The starting design was a 119-residue nanobody directed at single-stranded DNA-binding protein from Elizabethkingia. All structures and binding outcomes were computed, and none was tested by experiment.

Target sequence: MEKTNRIYLSGEIIADVDFSCESCAIAWVKLETIDSFVDEAGEEYSTVQDHNLVAVGNIAEIFKNFLLKGMKIQVWGKLAYHSYKEGDKDLRHVSIHVEKVKY

Starting nanobody: QVQLVESGGGLVQAGGSLRLSCAASGSAFSLYPMGWYRQAPGKQRELVAAILSNGSKGYADSVKGRFTISRDNAKNTVYLQMNSLKPGDTAVYYCNLLDIEDDTIRFYWGQGTQVTVSS

Backbone model:
């Protein structure tokens, strides 16, 4: 059985692009997605989620030079989990490593 | 390969309006993401407004509600309508274009047009 880690998101940028490492060409973007669901009784529900995107290299340059809050984009990439400790607690950070963007 | 020509800059009183234009020429045969940057003396160049290939638009907080980006896709020309201008908008405004060809990402820049807002 083949193991895979692939995601696709389509959403809206909701915060300023953060790029704090000039020498490593890294950019962070927060992307909002909205999922709508209609239950068996016909009631509509919406779930809003914020996703942490990280991009490097050429994709980071696109993010830095053209992406602003309010823009809608599509991204493909992989989930990445980073574990760390804070005192006694094991904490987990998740991000989406962007491999392709469509604008 | 691509040349960008900005126009429409000048001197204007605070509260006034200007419309900037940026025409892309050369081998531009598709919709490009295009944007406007500005750079005041002693400041870093900042992204002011951009329009993506899908038509999505974005603005820096400092100009939202006052500036409007638009595009004529048939002419590969982008416009920046600047209303309610303030002295703090004084800068050289640069047009920028993203081109992707053969897996190469290229950013093209115009030479800039001066906008001066007097109080």
């Amino acid at each position: 059985m083949e193991k895979t880690n692939r995601i696709y998101l389509s959403g809206e940028i909701i915060a300023d692009v953060d790029f704090s490492c000039e020498s490593c060409a890294i950019a962070w973007v927060k992307l909002e997605t909205i999922d709508s669901f209609v239950d068996e009784a016909g009631e509509e529900y919406s779930t809003v989620q914020d996703h942490n995107l990280v991009a490097v290299g050429n994709i980071a340059e696109i993010f830095k030079n053209f992406l602003l809050k309010g823009m809608k984009i599509q991204v493909w990439g992989k989930l990445a989990y980073h574990s760390y400790k804070e005192g006694d607690k094991d904490l987990r950070h998740v991000s989406i490593h962007v491999e392709k963007v469509k604008y | 390969q691509v040349q960008l020509v900005e126009s429409g800059g000048g001197l204007v009183q605070a509260g006034g309006s200007l419309r900037l234009s940026c025409a892309a020429s050369g081998s531009a045969f598709s919709l490009y993401p295009m944007g406007w940057y500005r750079q005041a003396p002693g400041k870093q160049r900042e992204l002011v407004a951009a329009i993506l290939s899908n038509g999505s638009k974005g603005y820096a907080d400092s100009v939202k509600g006052r500036f409007t980006i638009s595009r004529d896709n048939a002419k590969n020309t982008v416009y920046l309508q600047m209303n309610s201008l303030k002295p703090g908008d004084t800068a050289v405004y640069y047009c920028n274009l993203l081109d992707i060809e053969d897996d190469t990402i290229r950013f093209y820049w115009g030479q800039g047009t001066q906008v001066t807002v007097s109080s």

Numbering is sequential along each chain, not by an antibody scheme. The nanobody's Pro33, Leu47, Ala50, Asn96, Leu98 and Phe107 surrounded the target's helical Phe66. CDR2 lay along target Met71, Lys72 and the terminal Tyr103, while CDR3 reached target Asn58 and Ile62. In the framework, Tyr37 hydrogen-bonded to target Asn65, and Asp61 formed a salt bridge with target Lys69 despite lying near the like-charged Asp16.

Each mutant was compared with the best design so far, called the template. All swaps were in the nanobody.

## Mutant 1

The swaps were p.Gly58Ser and p.Phe107Leu. Gly58 in CDR2 grazed target Leu68, Lys69 and Met71, while Phe107 in CDR3 packed against target Glu61, Asn65 and Phe66. The mutant was predicted to be a much weaker binder and could not be placed reliably. Serine may have crowded the space that glycine left open, although neither swap was tested alone.

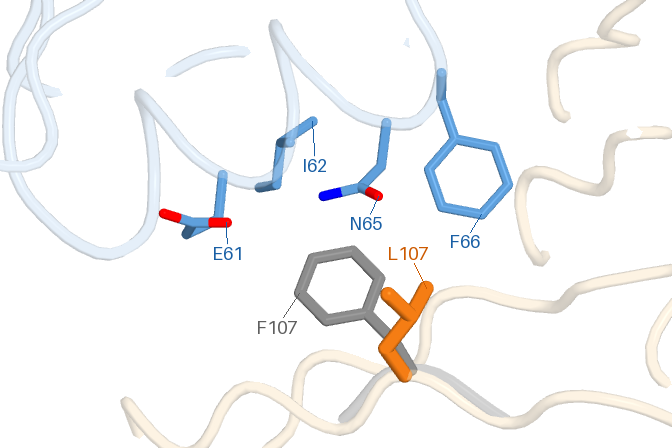
Swap p.Phe107Leu overlaid on the template's pose near target Glu61, Asn65 and Phe66, with the old side chain gray, the new one orange and target residues blue. Only one of the repeated predictions is pictured each time, with dashes for its possible hydrogen bonds; the discussion ignores those that don't recur across predictions.

## Mutant 2

This mutant combined p.Leu52Met and p.Ile105Val. Leu52 rested against target Leu67, Met71 and Tyr103, and Ile105 against target Asn58 and Ile62. With these introduced, modelled binding weakened sharply, and no dependable pose emerged. Flexible methionine may have fitted the hydrophobic patch less snugly, or the shorter valine may have fallen short of the helix.

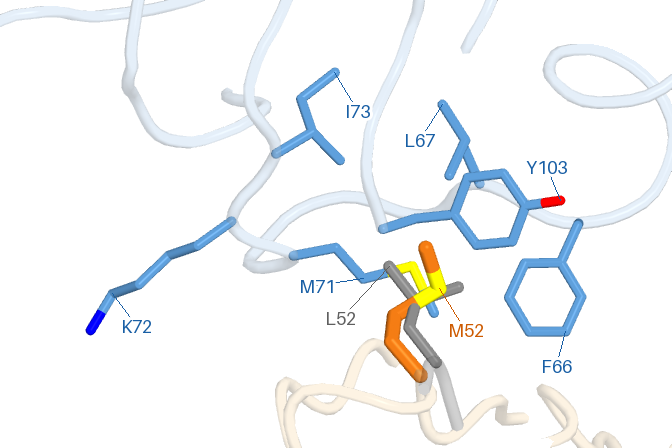
Swap p.Leu52Met beside target Leu67, Met71 and Tyr103.

## Mutant 3

Here p.Ile105Leu accompanied p.Phe107Leu. The old residues lay along the target's helical face, Ile105 on Asn58 and Ile62, and Phe107 on Glu61, Asn65 and Phe66. When both swaps entered the template, predicted binding improved, and they were carried forward.

Leu105 kept the same partners, while Leu107 retained only Phe66, so added contacts did not explain the gain. An aromatic ring appeared unnecessary at 107, which shifted suspicion in mutant 1 toward Ser58.

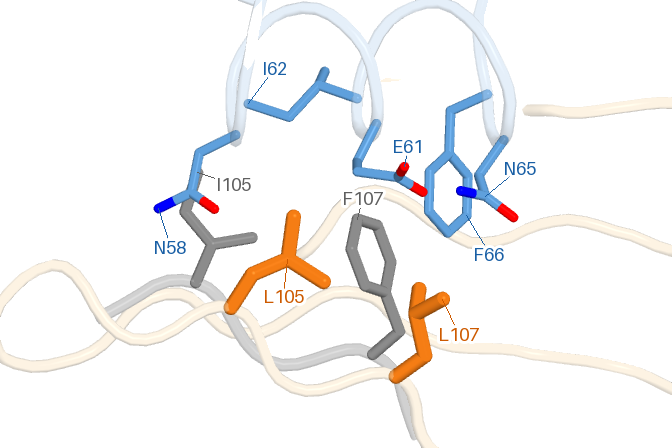
Swaps p.Ile105Leu and p.Phe107Leu beside target Asn58, Ile62 and Phe66.

## Mutant 4

The swap p.Asn54Gly was paired with the reversion p.Leu105Ile. Asn54 hydrogen-bonded to the target's Lys72 backbone and packed against its Tyr103, while Leu105 touched target Asn58 and Ile62. The pair was predicted to be strongly detrimental to binding.

Gly54 made only a main-chain hydrogen bond with Tyr103, and Ile105 exchanged Ile62 for Glu61. Glycine may have loosened the CDR2 turn, or isoleucine may have suited the helix less well.

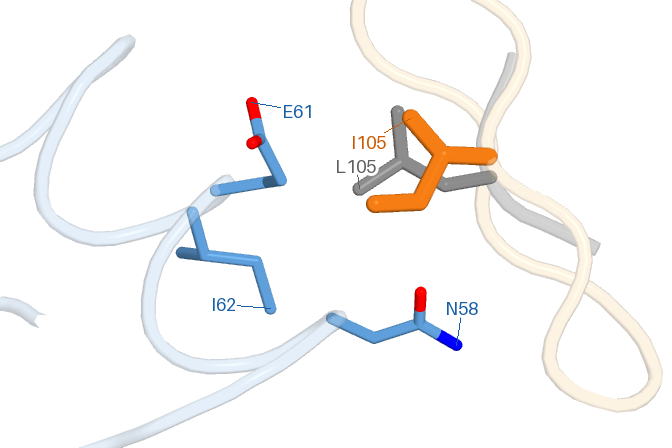
Swap p.Leu105Ile beside target Asn58, Glu61 and Ile62.

## Mutant 5

The next swaps were p.Asn54Gln and p.Asp103Lys. Asn54 engaged target Lys72 and Tyr103, whereas the nanobody's Asp103 only brushed target Asn58. This variant was a far weaker binder in the prediction.

Gln54 packed against target Lys102 and Tyr103 and bonded to the latter through the backbone, while the Lys103 backbone bonded to target Asn58. Nanobody Ser56 shifted its packing from target Met71 to Lys72, and Tyr37 lost a hydrogen bond to target Asn65, suggesting a disturbance across the interface.

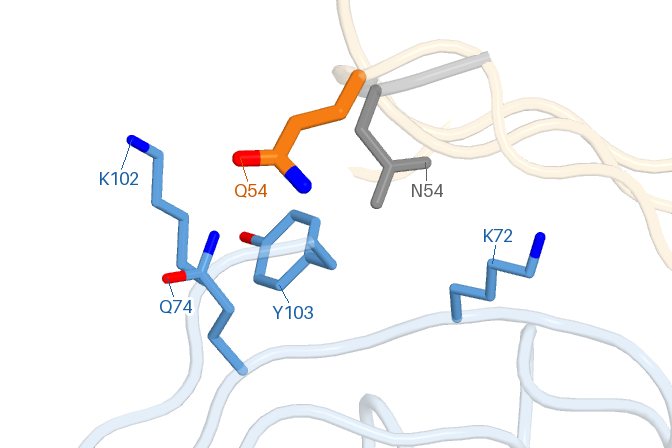
Swap p.Asn54Gln beside target Lys72, Lys102 and Tyr103.

## Mutant 6

Within CDR2, p.Leu52Met was joined by p.Gly58Tyr. Leu52 covered target Leu67, Met71 and Tyr103, and Gly58 skimmed target Leu68, Lys69 and Met71. With these changes, computed binding fell steeply and the pose became uncertain. Both swaps were suspect, since each position had been altered in an earlier losing mutant, and tyrosine would need far more room than glycine.

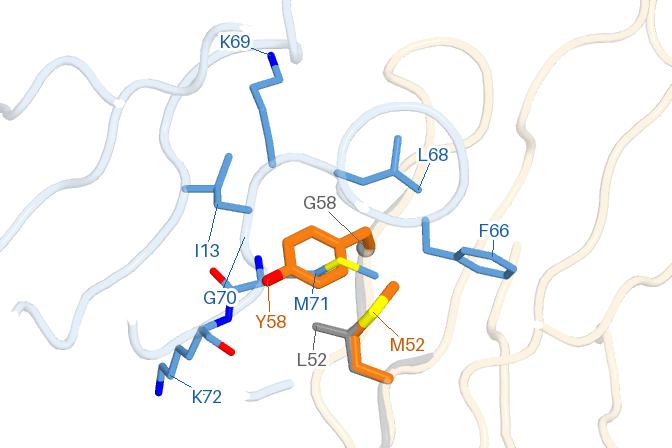
Swaps p.Leu52Met and p.Gly58Tyr overlaid on the template's pose near target Leu68, Lys69 and Met71.

## Mutant 7

This mutant carried p.Asn54Val and p.Ser56Val. Both old residues hydrogen-bonded to the target's Lys72 backbone, with Asn54 also touching target Tyr103 and Ser56 target Met71. On their introduction, predicted binding declined markedly, leaving no trustworthy pose. Valine's side chain cannot hydrogen-bond, so the exposed target backbone probably lost its polar partners.

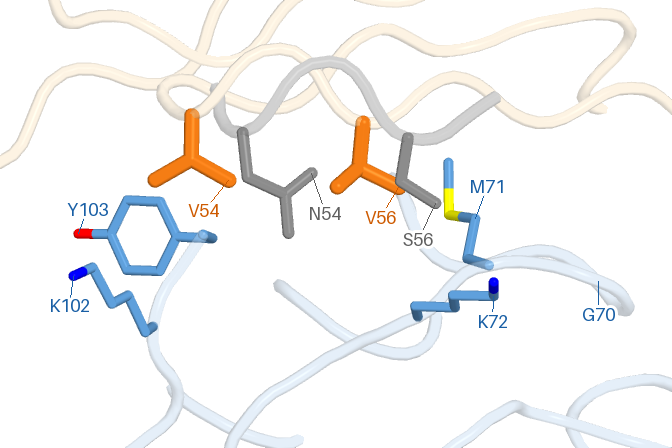
Swaps p.Asn54Val and p.Ser56Val beside target Met71, Lys72 and Tyr103.

## Mutant 8

The swaps p.Leu52Phe and p.Gly58Ala enlarged two CDR2 residues. Leu52 sat among target Leu67, Met71 and Tyr103, and Gly58 lay just off target Leu68, Lys69 and Met71. The combination was expected to be highly detrimental to binding, and its placement was unresolved. The ring may have overfilled the leucine site, and even a methyl group may have been too much at 58.

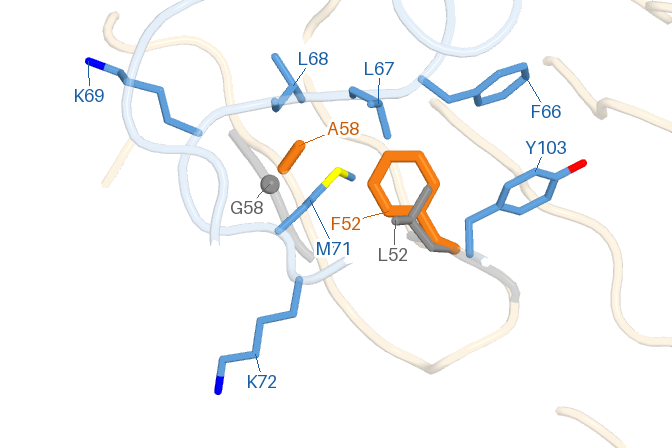
Swaps p.Leu52Phe and p.Gly58Ala overlaid on the template's pose near target Leu67, Leu68, Met71 and Tyr103.

## Mutant 9

Here the swaps were p.Ala50Asp, p.Ser56Glu and p.Asp103Gly. Ala50 packed against target Phe66, Ser56 met target Met71 and the Lys72 backbone, and Asp103 grazed target Asn58. The mutant was modelled as a much weaker binder, without a credible pose. Burying aspartate against a phenyl ring would be costly, and glutamate cannot donate a hydrogen bond as serine does, but the causes were not separable.

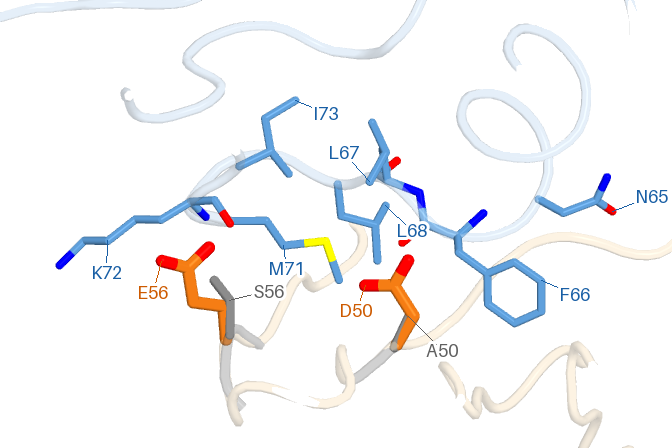
Swaps p.Ser56Glu and p.Ala50Asp overlaid on the template's pose near target Phe66, Met71 and Lys72.

## Mutant 10

In CDR1, p.Pro33Leu was combined with p.Met34Leu. Pro33 contacted target Phe66 and Tyr103, while Met34 made only glancing contact with Phe66. With both introduced, predicted binding improved, and this mutant became the template.

Each leucine kept its predecessor's partners. Nanobody Asn54 gained a hydrogen bond to the target's Tyr103 backbone, and Ile100 now packed against that tyrosine. Leu33 may have filled the space between the two aromatic rings better, although Leu34 could have contributed.

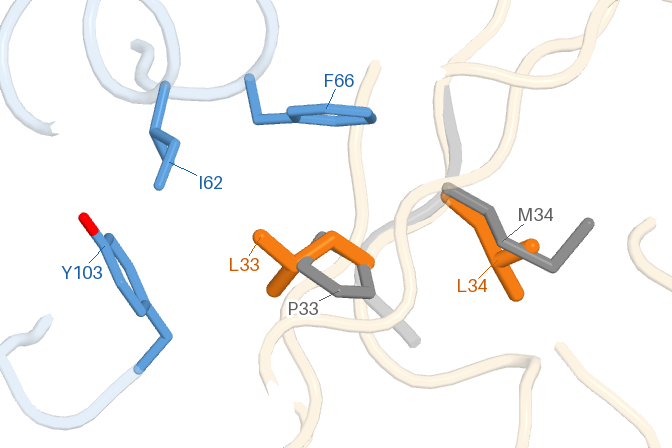
Swaps p.Pro33Leu and p.Met34Leu beside target Ile62, Phe66 and Tyr103.

## Mutant 11

This mutant introduced p.Gly35Leu, p.Ser56Ile and p.Leu97Thr. Gly35 and Leu97 lay at the fringe of target Phe66, while Ser56 touched target Met71 and bonded to the Lys72 backbone. Once these were added, modelled binding dropped severely, and no reliable complex formed. Isoleucine removed the hydroxyl at 56, and Leu35 may have crowded Phe66, though either explanation remained tentative.

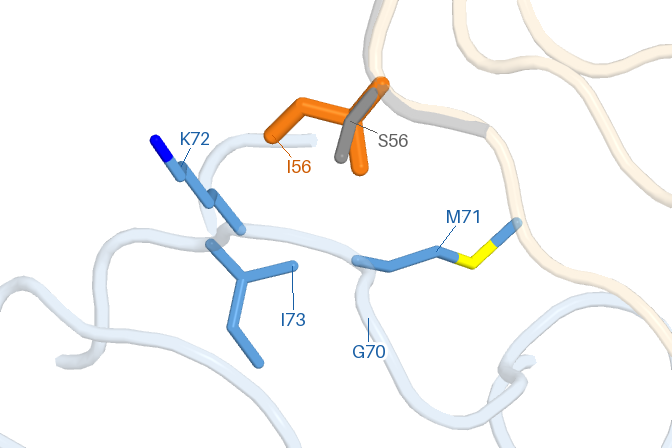
Swap p.Ser56Ile overlaid on the template's pose near target Met71 and Lys72.

## Mutant 12

Three leucines were exchanged through p.Leu33Met, p.Leu52Ile and p.Leu107Thr. On the target, Leu33 touched Phe66 and Tyr103, Leu52 touched Leu67, Met71 and Tyr103, and Leu107 touched Phe66. The set was predicted to be very detrimental to binding, and its pose was indeterminate. Side-chain shape probably mattered in this hydrophobic core, and threonine also brought polarity next to Phe66.

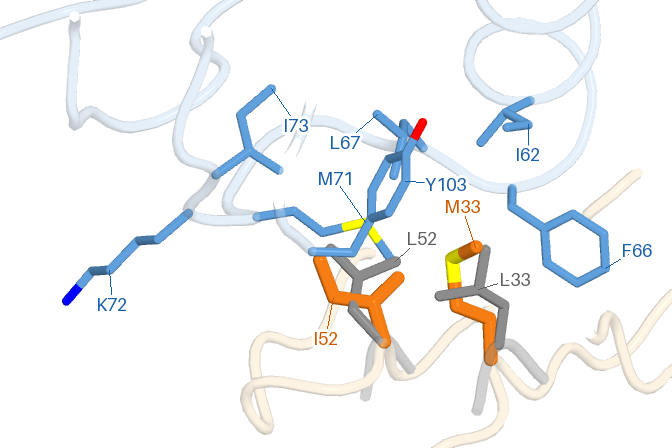
Swaps p.Leu52Ile and p.Leu33Met beside target Phe66, Leu67, Met71 and Tyr103.

## Mutant 13

The neighboring swaps were p.Ser56Arg and p.Lys57Met. Ser56 engaged target Met71 and the Lys72 backbone, and Lys57 lightly touched target Lys69, Gly70 and Met71. The variant was computed to be a far weaker binder, with no convincing placement. Arginine may have been too long for serine's close approach, and it brought positive charge near Lys72.

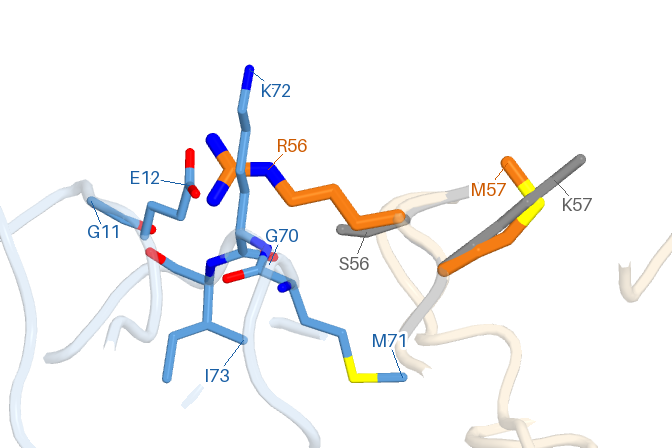
Swaps p.Ser56Arg and p.Lys57Met overlaid on the template's pose near target Gly70, Met71 and Lys72.

## Mutant 14

The reversion p.Leu33Pro came with p.Ile100Phe. Leu33 lay against target Phe66 and Tyr103, and Ile100 against that same tyrosine. With these in place, predicted binding weakened.

Pro33 kept both partners, but Phe100 moved to target Asn58 and Ile62. The nanobody's Asp103 backbone gained a bond to target Asn58, while Asn54 lost one to the target's Tyr103 backbone. Reduced support around the tyrosine was a plausible cause.

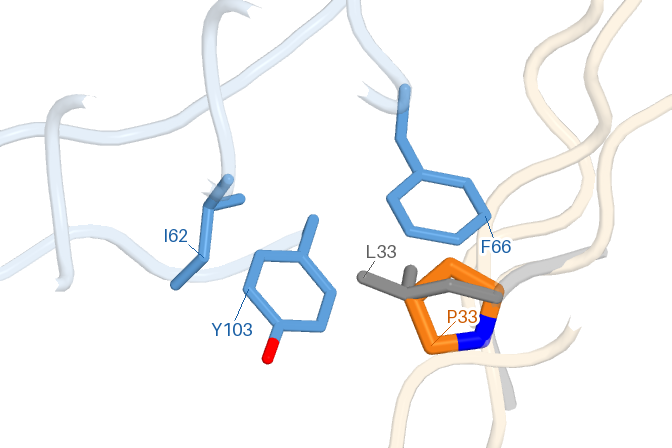
Swap p.Leu33Pro beside target Ile62, Phe66 and Tyr103.

## Mutant 15

Here p.Leu33Pro accompanied p.Asn54Ser. Leu33 contacted target Phe66 and Tyr103, while Asn54 bonded to the target's Lys72 and Tyr103 backbones and packed against the tyrosine. When the pair entered the template, modelled binding declined.

Pro33 retained its partners, but Ser54 scarcely reached Tyr103. Nanobody Ile100 also left the tyrosine, and Ser56 left target Met71. New CDR3 contacts with target Asn58, Glu61 and Asn65 apparently did not compensate for the looser hold on Tyr103.

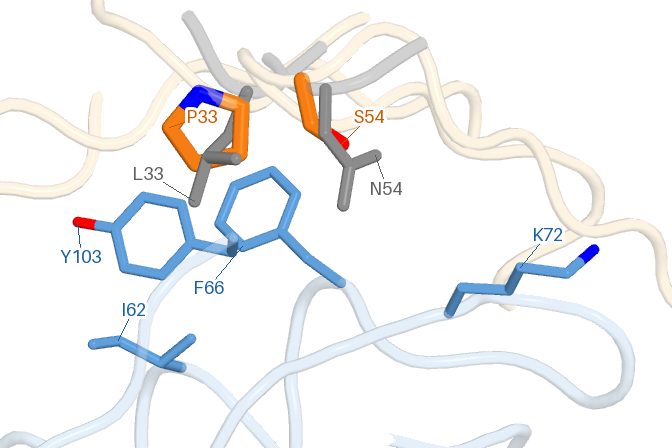
Swaps p.Leu33Pro and p.Asn54Ser beside target Phe66, Lys72 and Tyr103.

## Mutant 16

This mutant combined p.Ser53Pro, p.Asn54Ser and p.Leu105Gln. Ser53 and Asn54 both hydrogen-bonded to the target's Tyr103 backbone, with Asn54 also packing on that residue and bonding to the Lys72 backbone. Leu105 rested on target Asn58. Together the swaps were predicted to benefit binding, and they were retained.

Pro53 packed against Tyr103, and Ser54 bonded to that residue's backbone through both main chain and side chain. Gln105 stayed on Asn58, while nanobody Ser56 lost contact with target Met71. Proline may have stiffened the turn and positioned Ser54, which had barely engaged in mutant 15, although Leu33 and Gln105 also distinguished the two mutants.

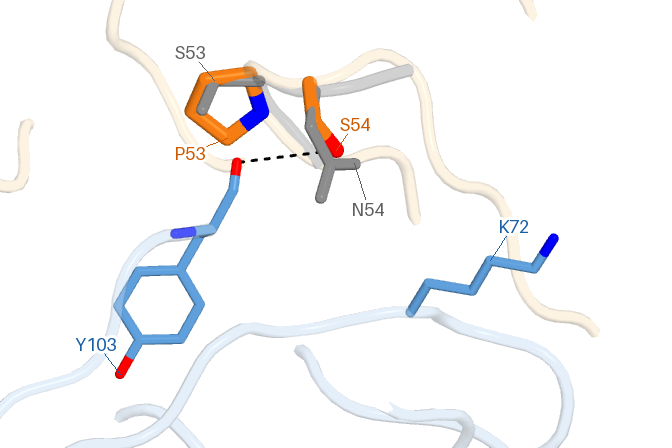
Swaps p.Asn54Ser and p.Ser53Pro beside target Lys72 and Tyr103.

## Final design

Mutant 16 was the best overall, with a confidently modelled interface and far better predicted binding than the start. It carried p.Pro33Leu, p.Met34Leu, p.Ser53Pro, p.Asn54Ser, p.Ile105Gln and p.Phe107Leu.

Final sequence: QVQLVESGGGLVQAGGSLRLSCAASGSAFSLYLLGWYRQAPGKQRELVAAILPSGSKGYADSVKGRFTISRDNAKNTVYLQMNSLKPGDTAVYYCNLLDIEDDTQRLYWGQGTQVTVSS

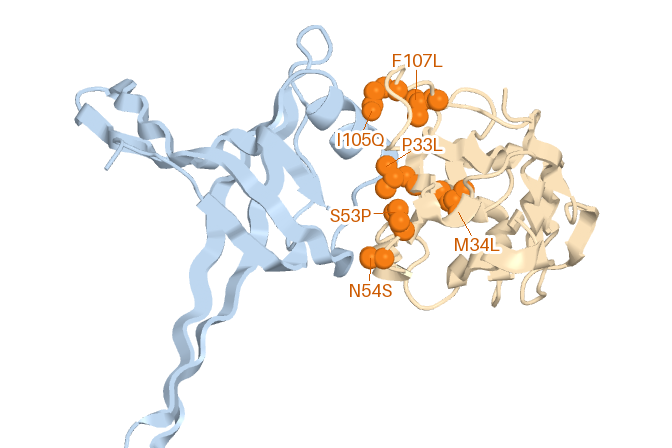
The final complex, with the target pale blue, the nanobody pale orange and side chains that differ from the start as orange spheres.

The predictions favored a close, largely aliphatic enclosure of target Phe66 and Tyr103. Nanobody Leu33 spanned both rings, with Leu47, Ala50, Asn96, Leu98 and Leu107 around Phe66, and Leu52, Pro53 and Ile100 against Tyr103. Small polar side chains suited the exposed target backbone, where Ser54 bonded to Tyr103 and Ser56 to Lys72. Position 105, beside target Asn58, accepted leucine or glutamine. The framework links from Tyr37 to target Asn65 and from Asp61 to target Lys69 persisted, but neither position was varied.

Every mutant that replaced nanobody Leu52, Ser56 or Gly58 fared far worse in the predictions, as did those placing charge at 50 or bulk at 35, and both returns to Pro33 accompanied a decline. Because swaps always came in groups, individual blame remained an inference. Overall, the predictions favored keeping Leu33, Leu52, Ser56 and Gly58, holding target Tyr103 by both ring and backbone, and avoiding charge or crowding beside target Phe66.